# Mutating a nanobody against an archaeal ArsR regulator

The target is an ArsR family transcriptional regulator from a Candidatus Bathyarchaeota archaeon.

Target sequence: MIEEENLEIEEFLSSKTRIKILRVLYNLGELNIRRICQKIGSAHPIVKKNLGLMEEMGLVKCKQYGKVKLYSLNDNNPKVKALTNLFEAWQTK

Starting nanobody: EVQLVESGGGLVQAGGSLRLSCAASGRSVSELTMGWFRQAPGKERTFVARISWRGGSTYYADSVKGRFTISRDNAKNTVYLQMNSLKPEDTAIYYCAADDYIDDDSWKEYWGQGTQVTVSS

In silico complex, binder last:
Amino acid sequence: MIEEENLEIEEFLSSKTRIKILRVLYNLGELNIRRICQKIGSAHPIVKKNLGLMEEMGLVKCKQYGKVKLYSLNDNNPKVKALTNLFEAWQTK
Amino acid sequence: EVQLVESGGGLVQAGGSLRLSCAASGRSVSELTMGWFRQAPGKERTFVARISWRGGSTYYADSVKGRFTISRDNAKNTVYLQMNSLKPEDTAIYYCAADDYIDDDSWKEYWGQGTQVTVSS
């Protein structure tokens, strides 16, 4: 039994890039990796690494449609629900 | 190849409603992620609403949630933005946009020419 596969909340939240990826998926729904890179202004290798981590953590999901791979938030994950509530609260003024 | 033509803009009193239309040609709107963006004078273009190509999930900017509704009519190959409870800060040029995802590393995007919405107090 191996349980510490996920980053601690402090380490996870310390990455501006991870938060930007999550916010853009929250705002736009589904995006391919190149569109995510464009929206957040970050290099492809950095975005790919963070998407891989977040997919491993169950925060994002990936769907393949032929040659098209799209990323979206995993709405079933309670951590995602908490994060989207935070984004909504932070943007409501 | 894909052409988007917006219509329905105009002058409206605060509290009023408008419906914008985006007629697409060259591709079916059911194959594209369609959306609306707007640009106020002197400001950058910002996201308003989007409707996903698969499943039809909708997404909204916080500033328009509850007031604006995006919808799609596949038979007319048209996407709509119903704008209710309009405020002067909604004044902008509204652009229809389409994303056609090619693979995980590329996409094509298409834009209309825009339609002016002016909300007077």

Residues are numbered sequentially along each chain, without antibody numbering. All structures and binding changes described here were computed, and none was observed in an experiment.

The site combined a helix ending at target L28, a loop from G29 to N32, a helix bearing R34, R35 and Q38, and a hairpin carrying Y65 through L70. The nanobody's framework and CDR2 lay against target L28, with CDR2 extending to the hairpin. CDR3 reached between the hairpin and the target's arginines, pairing acidic side chains with the latter.

Each round mutated the baseline, the best nanobody so far, and its mutations were kept only if it ranked higher.

## Round 1: T33N, D104P, W107Y

This trio ranked lower than the starting design, and no reliable pose emerged. T33 in CDR1 had made no steady contact. In CDR3, D104 had shared a backbone hydrogen bond with target K67, and W107 had rested on target R34, R35 and Q38. Proline lacks a backbone NH and tyrosine is smaller than tryptophan, so either could have mattered.

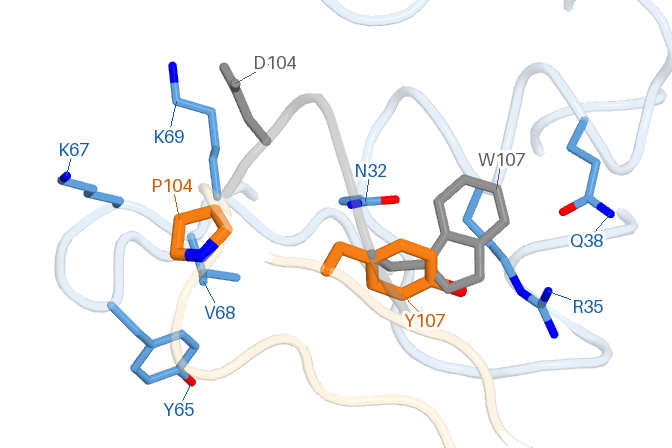
D104P and W107Y overlaid on the earlier pose near target R35, Q38 and K67, with old side chains gray, new ones orange and target residues blue. Dashes in these pictures mark polar contacts in a single prediction; the text follows the consensus of the predictions, so the two can differ.

## Round 2: W53L, S106Q

W53L and S106Q were predicted to bind better and became the baseline. Leucine kept the CDR2 tryptophan's contacts with target Y65 and L70, suggesting that a smaller hydrophobic group sufficed. Q106 kept its backbone bond to target N32. Elsewhere, binder Y59 and Y101 gained hydrogen bonds to target S72 and R35, respectively, while D104 lost its bond to target K67. Neither mutation could be credited alone.

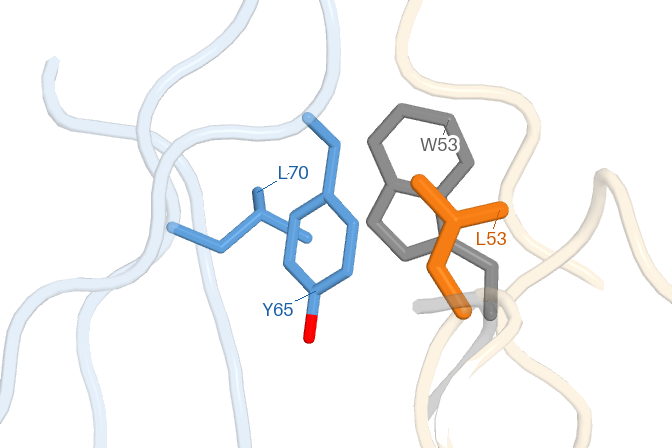
W53L beside target Y65 and L70, with the old binder overlaid on the new pose.

## Round 3: I102P, D105N

These CDR3 mutations ranked far lower, leaving the binder's placement uncertain. I102 had only grazed target K67, but proline may have constrained the loop. Asparagine removed the charge behind D105's salt bridge with target R34.

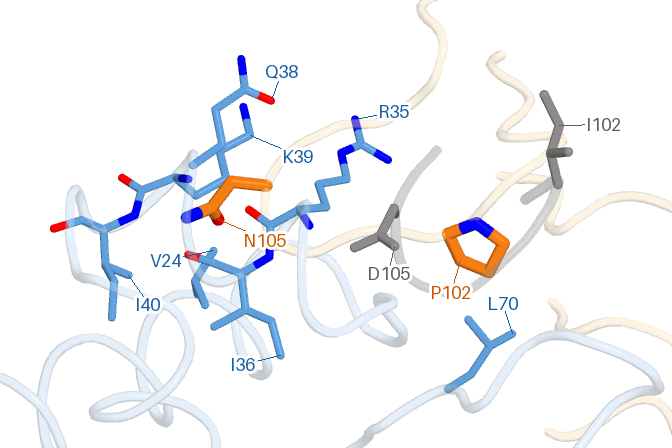
D105N and I102P overlaid on the earlier pose, with target R35, Q38 and L70.

## Round 4: L53W, I102R, D104A

The model predicted much weaker binding and could not settle on a pose. Tryptophan at 53 had been accommodated before, which cast suspicion on CDR3. Alanine could not reproduce D104's side-chain hydrogen bond to the backbone of target K69, and R102 brought positive charge near target K67.

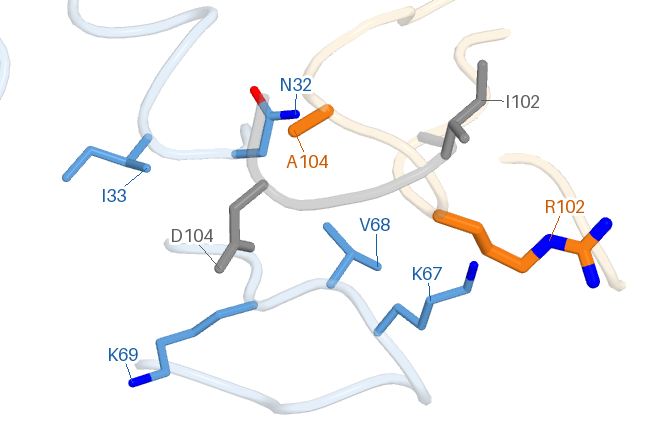
D104A and I102R overlaid on the earlier pose near target N32, K67 and K69.

## Round 5: Y59F, I102Y, Q106S

This combination was expected to enhance affinity, and it became the baseline. In CDR2, F59 gave up the tyrosine's hydrogen bond to target S72 and packed against target E30 and S72. Y102, like isoleucine, hardly met the target, and the restored S106 kept the backbone bond to target N32. Framework D62 gained contacts with target Y26 and T84, so a small shift of the whole binder may have contributed.

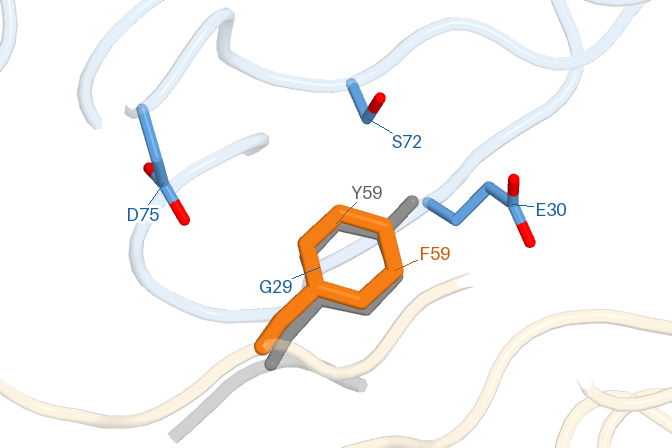
Y59F beside target G29, E30 and S72.

## Round 6: R54K, D104E

Although both mutations preserved charge, the variant was predicted to bind worse. K54 in CDR2 still lay against target Y65. E104 kept the backbone bond with target R34 and added others with N32 and K67, but lost aspartate's bond to K69. Binder S52 gained a bond to target E30, while S106 lost its own to target N32. These exchanges did not clearly explain the result, though lysine may cover an aromatic ring less well than arginine's flat tip.

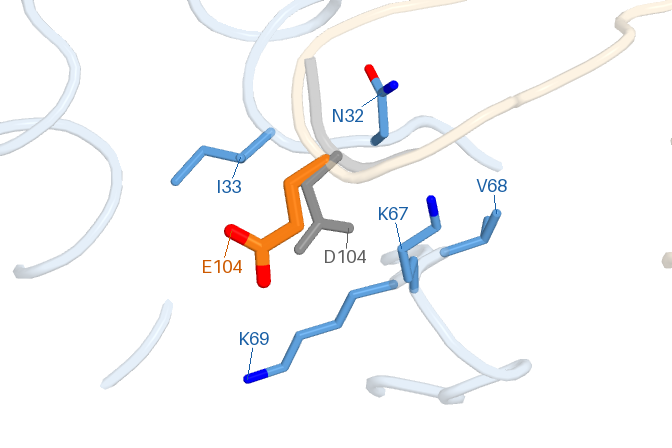
D104E among target N32, K67 and K69.

## Round 7: F59Y, D104P

The pair ranked much lower. Y59 recovered its hydrogen bond to target S72, but P104 merely touched target K67, losing the bonds to R34 and K69. Neighboring D103 let go of target N32, and framework D62 of target T84 and N85. Proline probably disturbed CDR3's backbone pairing.

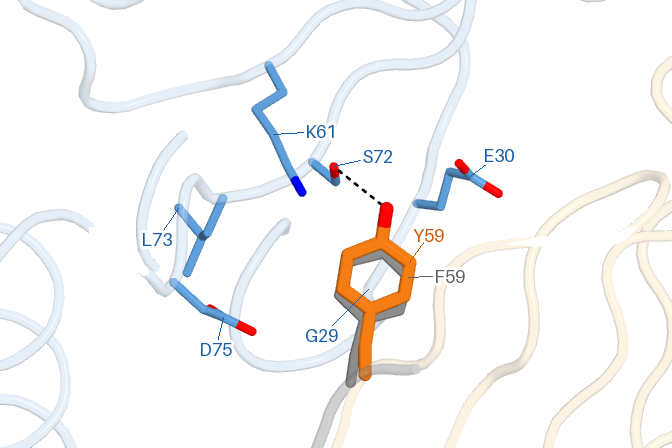
F59Y beside target G29, E30 and S72.

## Round 8: S52R, D104A, W107Y

Predicted binding was far worse, with no dependable pose. S52 in CDR2 had sat just within reach of target E30 and Y65, where arginine may have been too bulky despite its complementary charge. The other mutations removed D104's side-chain bond and shrank the ring covering target R34, R35 and Q38.

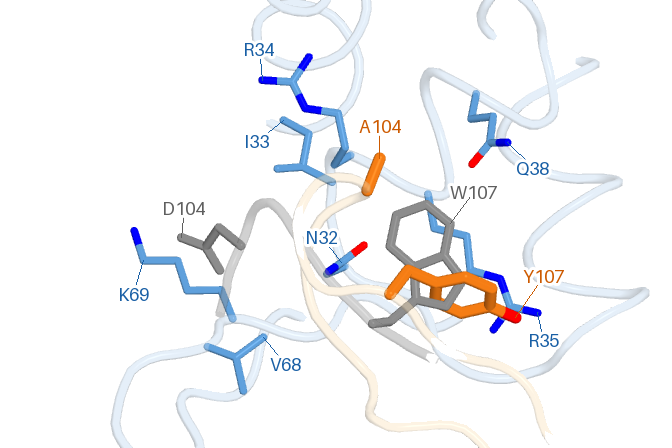
D104A and W107Y overlaid on the earlier pose near target R34, R35, Q38 and K69.

## Round 9: D104L, W107Y

This variant was expected to reduce affinity sharply, and its pose was unresolved. Leucine resembles aspartate in shape but offers no polar group to the backbone of target K69. W107Y again accompanied a mutation at 104, so their effects could not be separated.

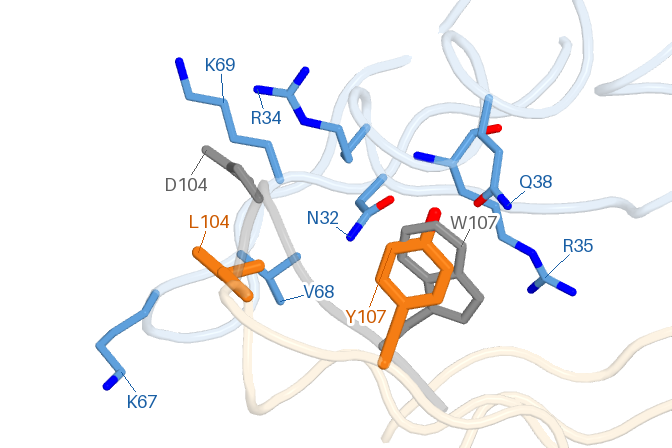
D104L and W107Y overlaid on the earlier pose near target R34, Q38 and K69.

## Round 10: S52Q, D103Y

S52Q with D103Y ranked far lower and could not be placed with confidence. Glutamine may have crowded the space by target E30 and Y65. D103 had bonded to target N32 through its backbone, which tyrosine could do in principle, but the added bulk or lost charge may have unsettled CDR3.

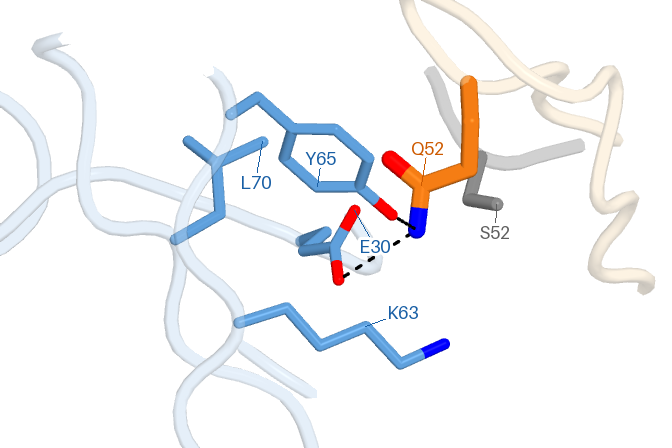
S52Q near target E30, K63 and Y65.

## Round 11: T33S, D104E

The nanobody was predicted to bind more tightly, and these mutations entered the baseline. T33 had only brushed target E30 and L70, whereas S33 hydrogen-bonded to E30, as did binder S52. E104 made backbone bonds with target N32, R34 and K67 and packed against K69. Binder S106 lost its bond to target N32, and D62's contacts shifted.

D104E had ranked lower alongside R54K on the same baseline. The difference therefore pointed to a benefit from S33, a cost from K54, or both.

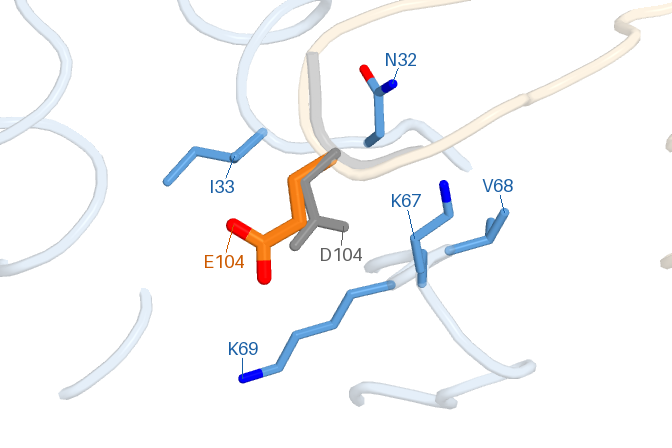
D104E beside target N32, K67 and K69.

## Round 12: R50P, D103Q, E109T

These mutations were predicted to bind much worse and yielded no trustworthy pose. R50 in CDR2 had bonded to the backbone of target L28 and lain along G29 and E30, a reach proline lacks. In CDR3, D103Q removed a negative charge beside target K67, and E109T removed a salt-bridge partner of target R35.

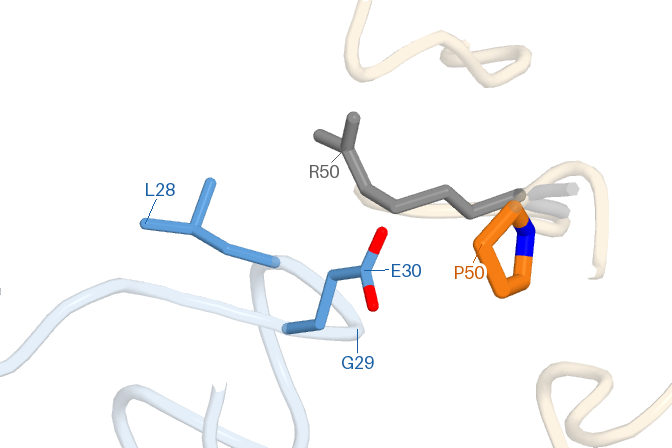
R50P overlaid on the earlier pose beside target L28, G29 and E30.

## Round 13: Y101S, D105Q

The ranking was far lower, and the pose uncertain. Y101 in CDR3 had nestled among target N32, R35, V68 and L70 while hydrogen-bonding to R35. Serine kept a hydroxyl but probably left that space unfilled, and neutral glutamine could not replace D105's salt bridge with target R34.

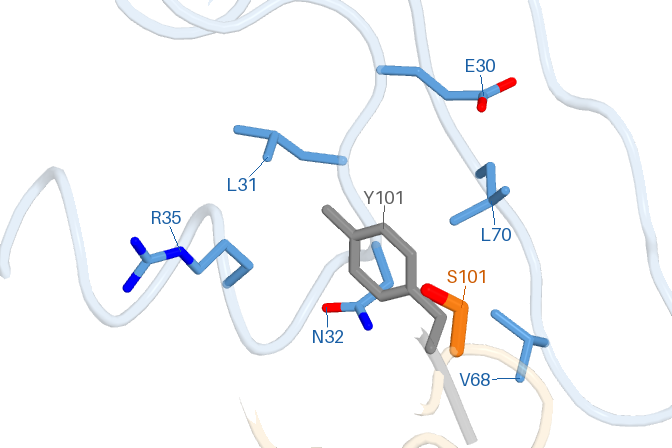
Y101S among target N32, R35, V68 and L70.

## Round 14: S52Y, R54G, E109K

A large reduction in affinity was expected, and no convincing complex formed in the model. Tyrosine replaced a small serine bonded to target E30 and Y65, while glycine removed the side chain resting on Y65. K109 likely turned attraction to target R35 into repulsion.

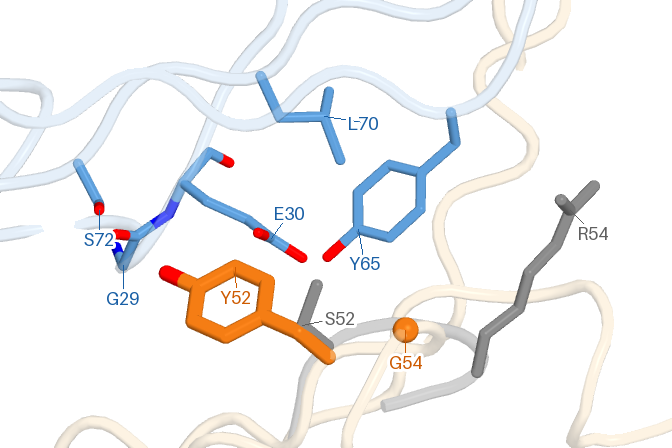
S52Y and R54G overlaid on the earlier pose near target E30, Y65 and L70.

## Round 15: S33A, R54Y, Y101E

This set ranked much lower and lacked a reliable pose. Alanine removed the hydroxyl bonded to target E30, and tyrosine altered the group facing target Y65. E101 might have paired with target R35, but charge seemed a poor substitute for a ring beside hydrophobic V68 and L70.

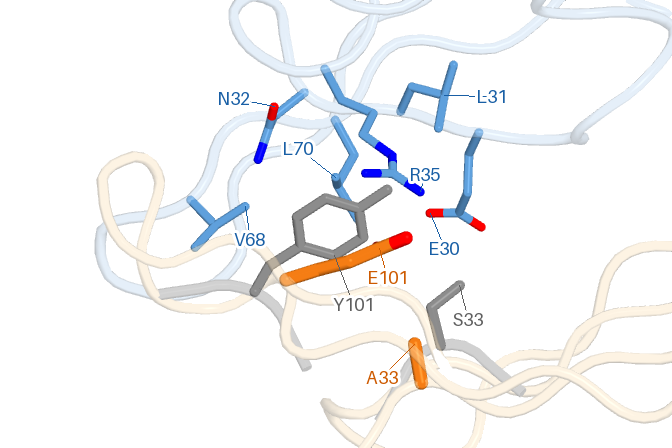
Y101E and S33A near target E30, R35, V68 and L70.

## Round 16: F59N, W107E

The variant was predicted to bind far more weakly. It did form new polar contacts: N59 bonded to the backbone of target G29, while E107 and E109 made salt bridges with target R34 and K39, respectively. However, both aromatic packing surfaces were gone, as were binder R54's contact with target Y65 and D62's with target Y26. The new bonds apparently did not compensate.

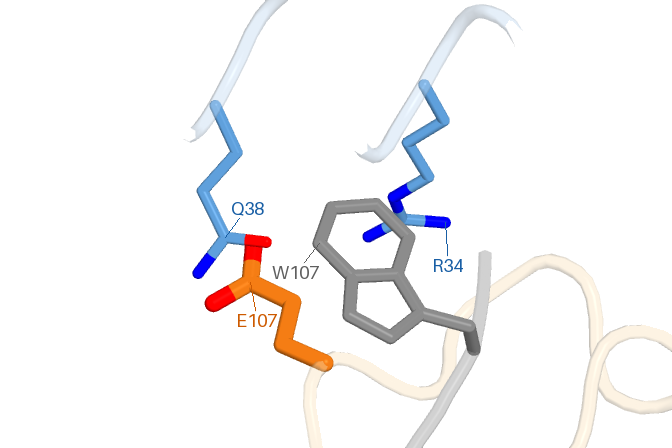
W107E beside target R34 and Q38, with the old binder overlaid on the new pose.

## Round 17: F59Y, Y101F

Adding one hydroxyl and removing another ranked lower. Y59 kept its packing and bonded to target S72. F101 stayed against target N32, V68 and L70 but lost contact with R35, and binder R50 now sat near that like-charged arginine. The hydroxyl seemed more useful at 101, although neither mutation was tested alone.

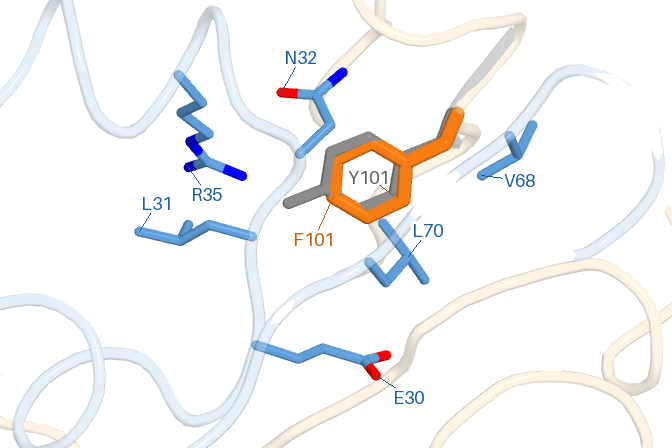
Y101F among target N32, R35, V68 and L70.

## Round 18: L53V, Y102V

The valines were predicted to bind much worse. V53 still touched target Y65, and position 102 remained peripheral, so direct contacts explained little. Elsewhere, binder S52, D103 and E104 lost interactions with target E30, K67 and R34, respectively. Valine's branching near the backbone may have reshaped the loops.

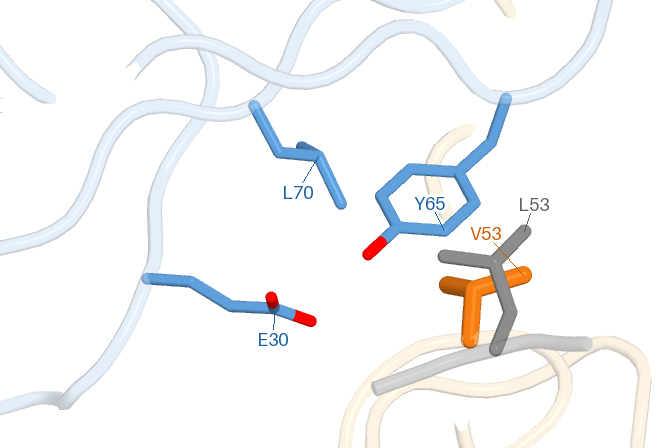
L53V near target E30, Y65 and L70.

## Round 19: S52T, F59I

These CDR2 mutations ranked far lower. T52 kept the hydrogen bond to target Y65 but lost the one to E30. I59 touched only target G29, where phenylalanine had also covered E30 and S72. Binder D62 left target Y26 and E104 left target K69, suggesting that the disturbance spread.

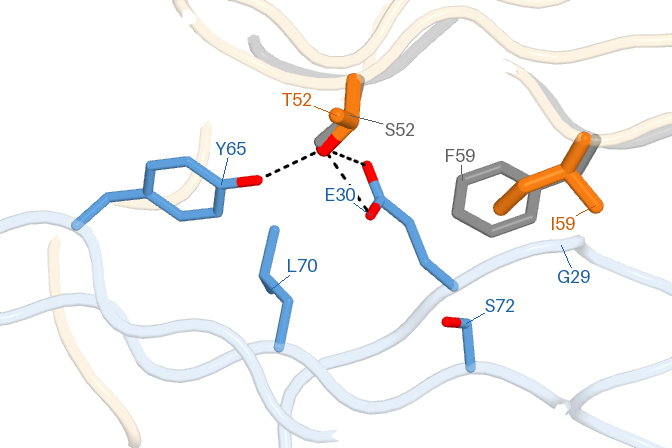
F59I and S52T near target G29, E30, Y65 and S72.

## The final design

The best design came from round 11 and carried T33S, W53L, Y59F, I102Y and D104E. It ranked far higher than the start, with moderate confidence in its predicted interface.

Final nanobody: EVQLVESGGGLVQAGGSLRLSCAASGRSVSELSMGWFRQAPGKERTFVARISLRGGSTFYADSVKGRFTISRDNAKNTVYLQMNSLKPEDTAIYYCAADDYYDEDSWKEYWGQGTQVTVSS

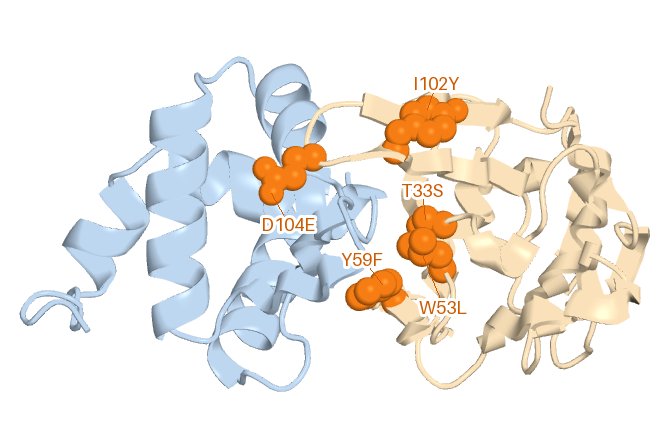
The final complex, with the target pale blue, the binder pale orange and side chains that differ from the start as orange spheres.

## What the predictions favor

Every round changed several residues, so these preferences are inferences. Around target R34 and R35, the predictions favored acidic binder residues at 105 and 109, alongside the retained D99, with W107 covering the helix. Binder Y101 supplied both a ring for target V68 and L70 and a hydroxyl for R35. An acidic residue at 104 went with backbone pairing between CDR3 and the target.

Along target L28 to E30, the favored arrangement was small hydroxyl side chains at binder 33 and 52, arginine at 50 and phenylalanine at 59, supported by framework F47. Binder L53 and R54 covered target Y65.

The predictions argued against proline in the contacting loops, anything larger than serine at 52, neutralizing CDR3's acids, and trading aromatic packing for isolated polar bonds.